The target is the ATPase of a bacterial ABC-type multidrug transporter.

Target sequence: MINIRDLTKLYKERVVVNQLNLQIHQGELFALLGQNGAGKTTTIKMLCGLLSPTEGDATIDGKSIVQNTQAVKQVINISPQETAIAPNLTVYENLLLFSQIYGYEKEKAQQQVYDKMALFGLTPHQHDKAKTLSGGYQRRLSVAMALMSNPKVLFLDEPTLGMDIRARNDVWNILKHLKGHVTIILTSHYLEEIEALADRVGIMHHGQICALGTIQQLISETGKHSLEEVFLEKTEEALL

Starting minibinder sequence: MKYAEALLKAFNYEPTEDFEKEMKALVKKAMKEYGLSKELAEEVAYVLGILYLLSPDIDKESSFEEAAKKYKKIQD

All structures and effects on binding described here are computed predictions, not measurements.

## Trial 1: E43->D + S55->D

Looking at E43->D + S55->D, the predicted binding verdict is strongly unfavorable against the starting design, which remains the baseline. Binder E43, in helix 3, lies against the target loop A86, P87 and N88, making hydrogen bonds to N88 that include its backbone. Binder S55 only grazes target K73 and Y102. The variant cannot be placed reliably. Aspartate may be too short to reach N88, though either replacement could be responsible.

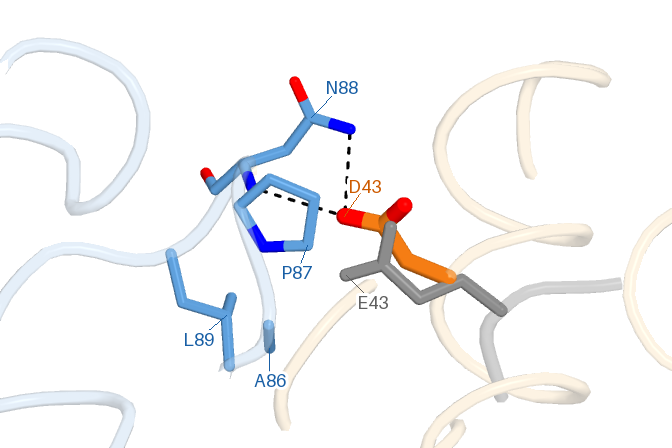
E43->D beside target A86, P87 and N88, with the old side chain gray, the new one orange and target residues blue. Only one of the repeated predictions is pictured each time, with dashes for its possible hydrogen bonds; only those that persist from model to model count as bonds in the text.

## Trial 2: E39->D + S55->Q

Note on E39->D + S55->Q: predicted binding goes down. Binder position 39 loses a faint contact with target N88, while Q55, in a binder loop, gains hydrogen bonds to the target backbone at K73 and I76 and rests against Y102. These contacts do not readily explain the decline.

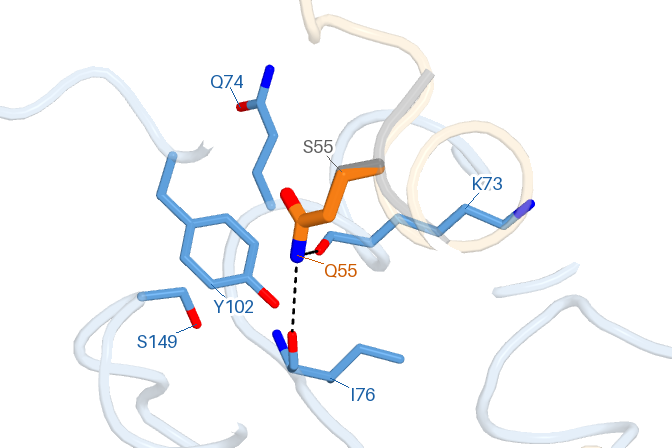
S55->Q with target K73, I76 and Y102.

## Trial 3: E43->G + E66->A

Modelled binding strength for E43->G + E66->A seems far lower than for the baseline. No dependable binding arrangement emerges. Binder E66 only brushes target L97 and Q100, so removing the side chain that holds target N88 is the likelier cause.

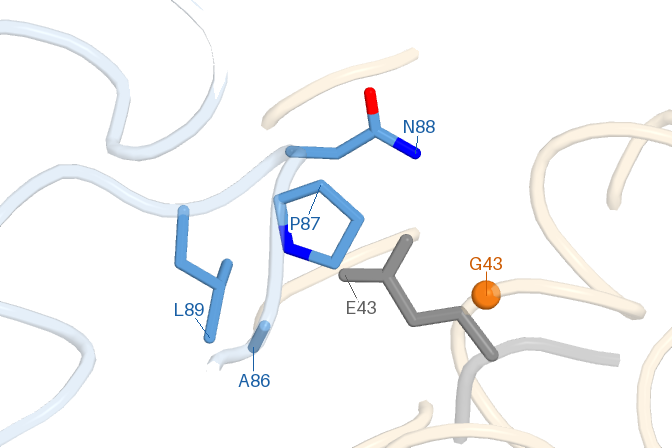
E43->G beside the target loop from A86 to L89.

## Trial 4: Y13->L + E66->Y

Owing to Y13->L + E66->Y, the complex is predicted to strengthen. Binder position 13 makes no lasting target contact with either side chain. In helix 4, Y66 lies against target L97 and Q100 and hydrogen bonds to Q100, taking over contacts from binder K70. Better coverage of this patch may explain the gain, but neither replacement is isolated. Both enter the baseline.

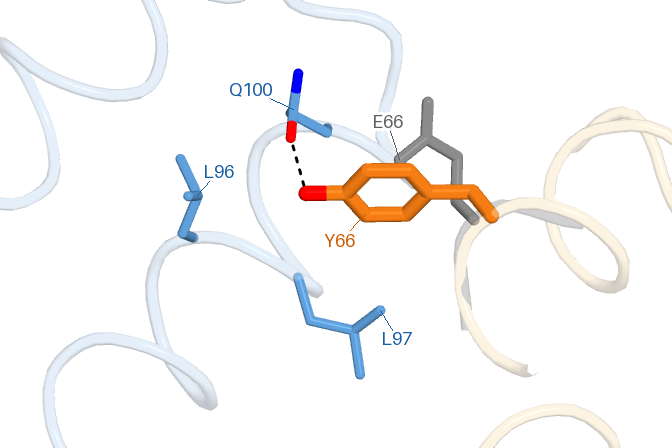
E66->Y with target L96, L97 and Q100.

## Trial 5: Y66->L

For Y66->L, the computed binding verdict is favorable. Leucine gives up the hydrogen bond and sits against target Q100 and I101, while binder A67 picks up target L97 and binder K70 meets target L89. Some more distant contacts also shift. A compact nonpolar side chain apparently suits this patch better than a hydrogen-bonding ring, and L66 joins the baseline.

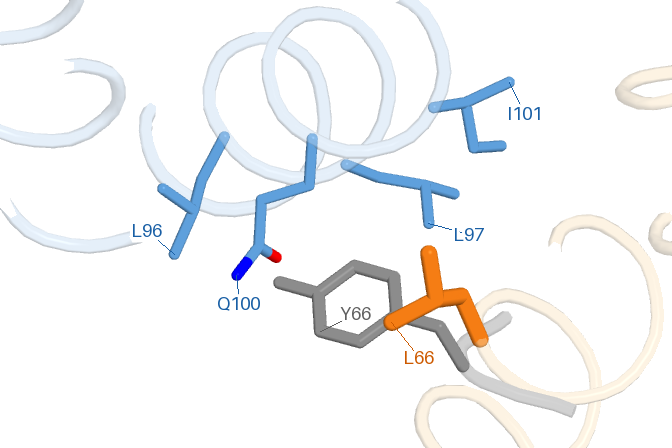
Y66->L with target L97, Q100 and I101.

## Trial 6: E43->V

Note on E43->V: expected binding drops sharply, and the binder finds no convincing position on the target. This replacement isolates position 43. Short, nonpolar valine cannot reproduce glutamate's hydrogen bonds to target N88, which suggests that they anchor the interface.

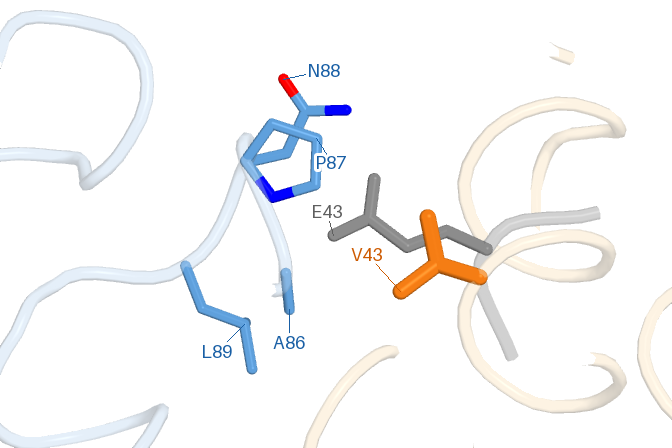
E43->V beside target A86, P87 and N88.

## Trial 7: N12->Y + Y46->E

Predicted binding strength for N12->Y + Y46->E seems level with the baseline. Binder position 12 trades a backbone hydrogen bond to target K45 for packing against T41 and K45. Binder position 46 loses its light touch on target T83, A84 and I85. Gains and losses may cancel, and neither replacement is kept.

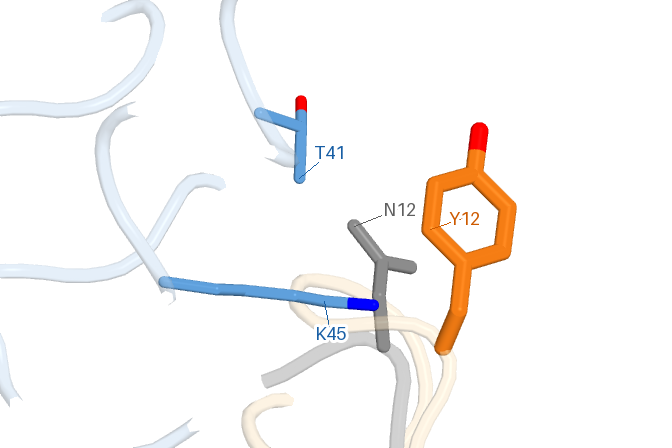
N12->Y with target T41 and K45.

## Trial 8: K9->Y + E43->R

Owing to K9->Y + E43->R, the modelled complex weakens greatly, and its geometry becomes uncertain. Tyrosine cannot keep the salt bridge from binder K9 to target E82. Arginine puts a long, positive hydrogen bond donor where an acceptor meets target N88. Both changes plausibly contribute.

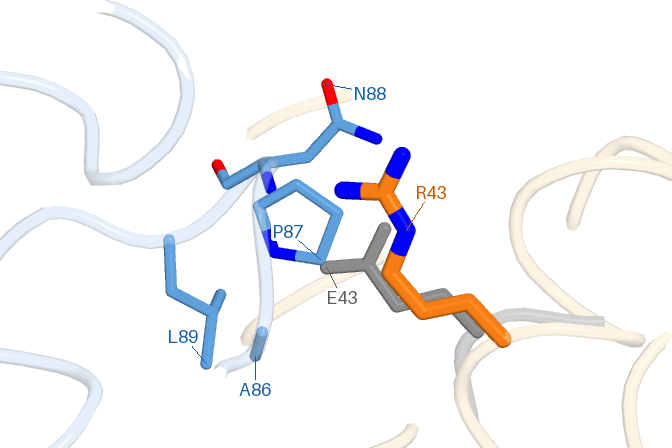
E43->R, laid onto the baseline pose, near target A86, P87 and N88.

## Trial 9: A10->K + Y71->E

Looking at A10->K + Y71->E, the predicted verdict is strongly unfavorable, with no trustworthy placement of the binder. Its small A10 fits against target P80 and E82, where lysine may be crowded. Its Y71 covers target L89, a nonpolar surface that glutamate probably suits poorly. The two effects cannot be separated.

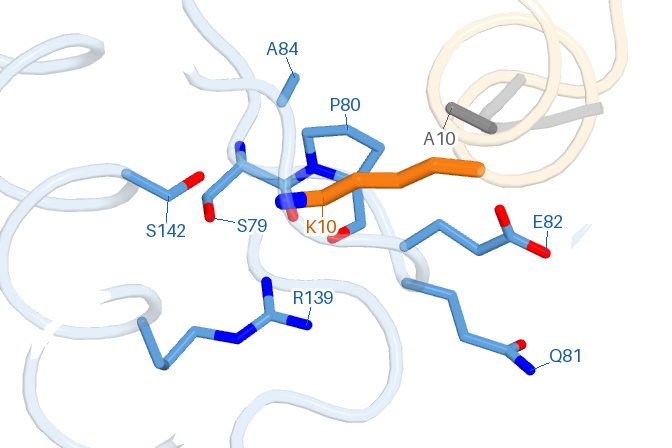
A10->K, laid onto the baseline pose, near target P80, E82 and R139.

## Trial 10: Y71->L

Note on Y71->L: computed binding goes down. Both side chains contact target L89, so nonpolar character alone appears insufficient. The broad aromatic ring may cover that leucine more fully.

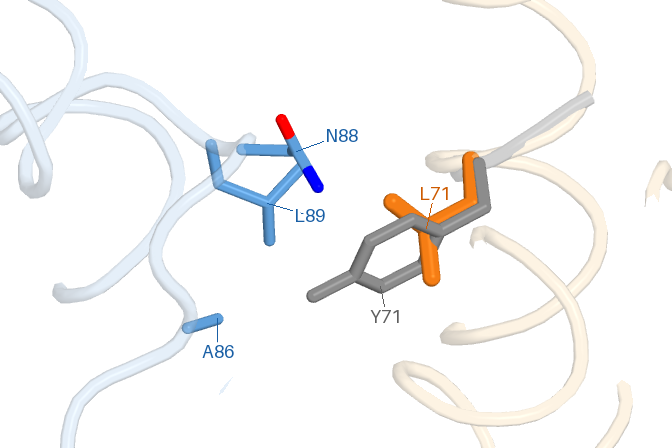
Y71->L with target A86, N88 and L89.

## Trial 11: Y3->R + E43->I

Expected binding strength for Y3->R + E43->I is far below that of the baseline, and no well-defined complex results. Binder Y3 only skims target P87 and N88. Isoleucine at 43, like valine, offers no side-chain hydrogen bond to N88, which could be enough to explain the loss.

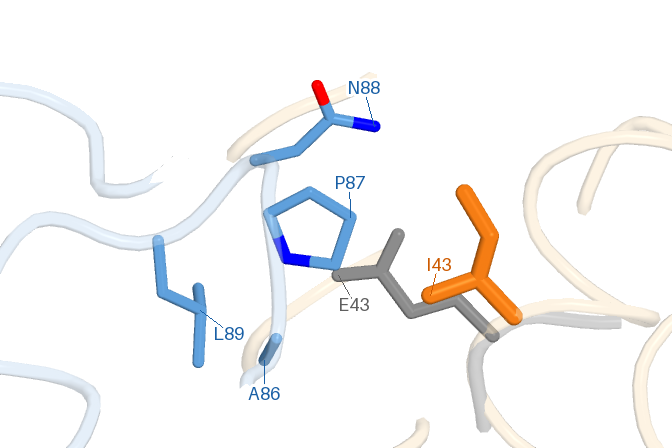
E43->I beside the target loop from A86 to L89.

## Trial 12: A10->N + L66->W

With A10->N + L66->W, the complex is predicted to weaken markedly. Binder position 10 keeps target E82 but loses P80. W66 still meets target Q100 and I101, yet binder A67 and K70 lose target L97 and L89, respectively. Extra bulk at either replaced position may hold the surfaces apart.

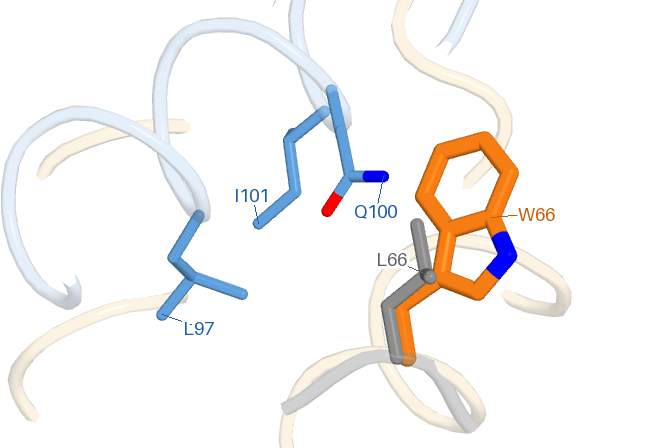
L66->W with target L97, Q100 and I101.

## Trial 13: S55->Y + Y71->L

For S55->Y + Y71->L, the modelled binding verdict is strongly unfavorable, and the binder's position is unresolved. Y71->L alone costs less, so S55->Y appears to add to the damage. The binder loop may lack room for a ring where serine just reaches target Y102.

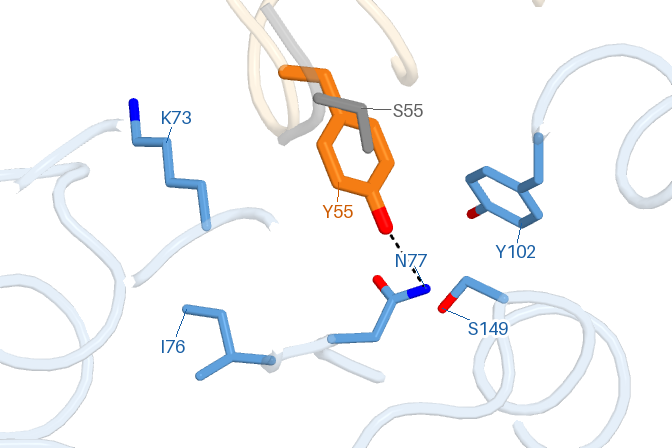
S55->Y with target K73, I76 and Y102.

## Trial 14: A6->Y + L51->I

Note on A6->Y + L51->I: predicted binding stays about level. Binder Y6 adds only glancing contact with target E82 and T83. Binder I51 retains leucine's contacts with target F98, I101 and Y102, suggesting that this hydrophobic patch accepts either shape. The baseline is unchanged.

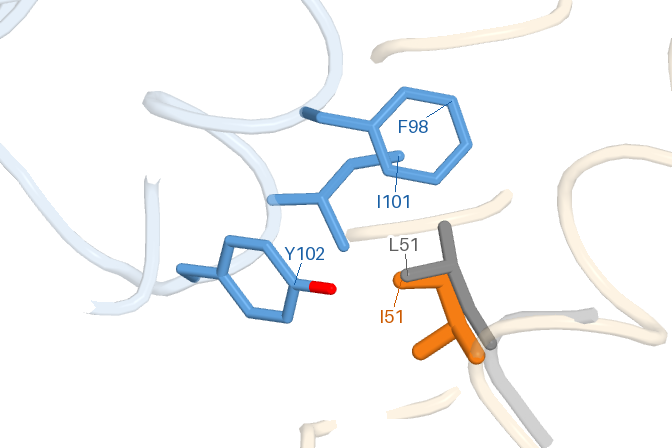
L51->I with target F98, I101 and Y102.

## Trial 15: K70->V + I74->H

Computed binding strength for K70->V + I74->H seems higher than for the baseline. Binder V70 keeps lysine's contacts with target L89 and E93. Binder position 74 leaves L89 to lie against E93 and hydrogen bond to it, while binder L66 loses target I101. Pairing histidine with a carboxylate may help, although valine could also contribute. Both replacements enter the baseline.

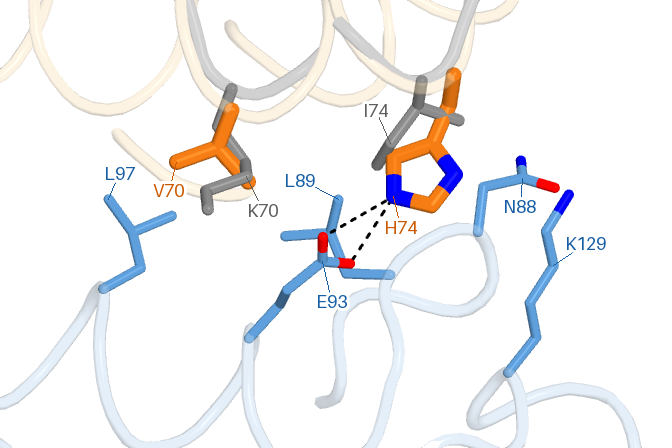
K70->V + I74->H with target L89, E93 and L97.

## Trial 16: S63->L + L66->D

Owing to S63->L + L66->D, the complex is expected to weaken greatly. Binder position 63 still touches target I101, but D66 loses target Q100, and binder I50 loses target F98. A short, charged side chain probably suits this largely nonpolar patch poorly, though the larger L63 may also disturb the fit.

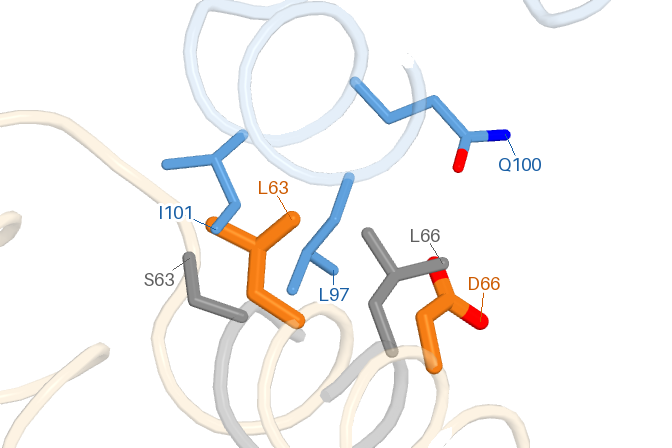
S63->L + L66->D with target L97, Q100 and I101.

## What the predictions favor

The best design is the baseline from trial 15. It carries Y13->L + E66->L + K70->V + I74->H and is predicted to bind far better than the start, with a confidently modelled interface.

Final sequence: MKYAEALLKAFNLEPTEDFEKEMKALVKKAMKEYGLSKELAEEVAYVLGILYLLSPDIDKESSFELAAKVYKKHQD

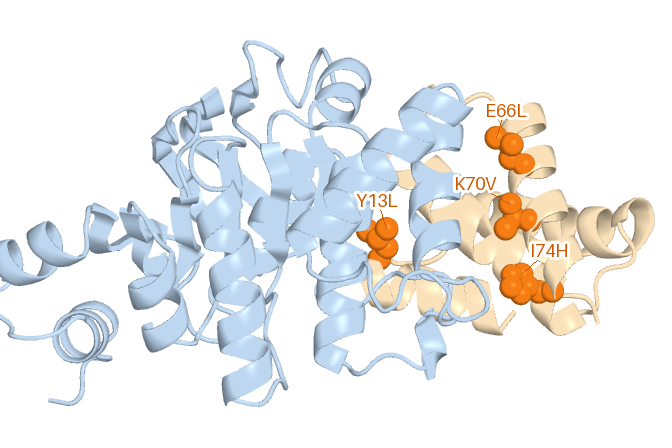
The whole final complex, with the target pale blue, the binder pale orange and side chains that differ from the start as orange spheres.

The predictions most clearly favor glutamate at binder position 43, hydrogen bonded to target N88. Every variant lacking it fares far worse, although only valine is tested alone. Further along helix 3, binder V47, I50 and L51 form a nonpolar face against the target patch of F98, I101 and Y102, and isoleucine appears acceptable at 51.

On binder helix 4, the predictions favor leucine over tyrosine at 66 and tyrosine over leucine at 71, against target L89. They also favor valine at 70 together with histidine at 74, a hydrogen bond partner for target E93.

Choices to avoid, on the less certain evidence of paired replacements, are tryptophan or aspartate at binder position 66 and larger side chains in place of binder A10 and S55.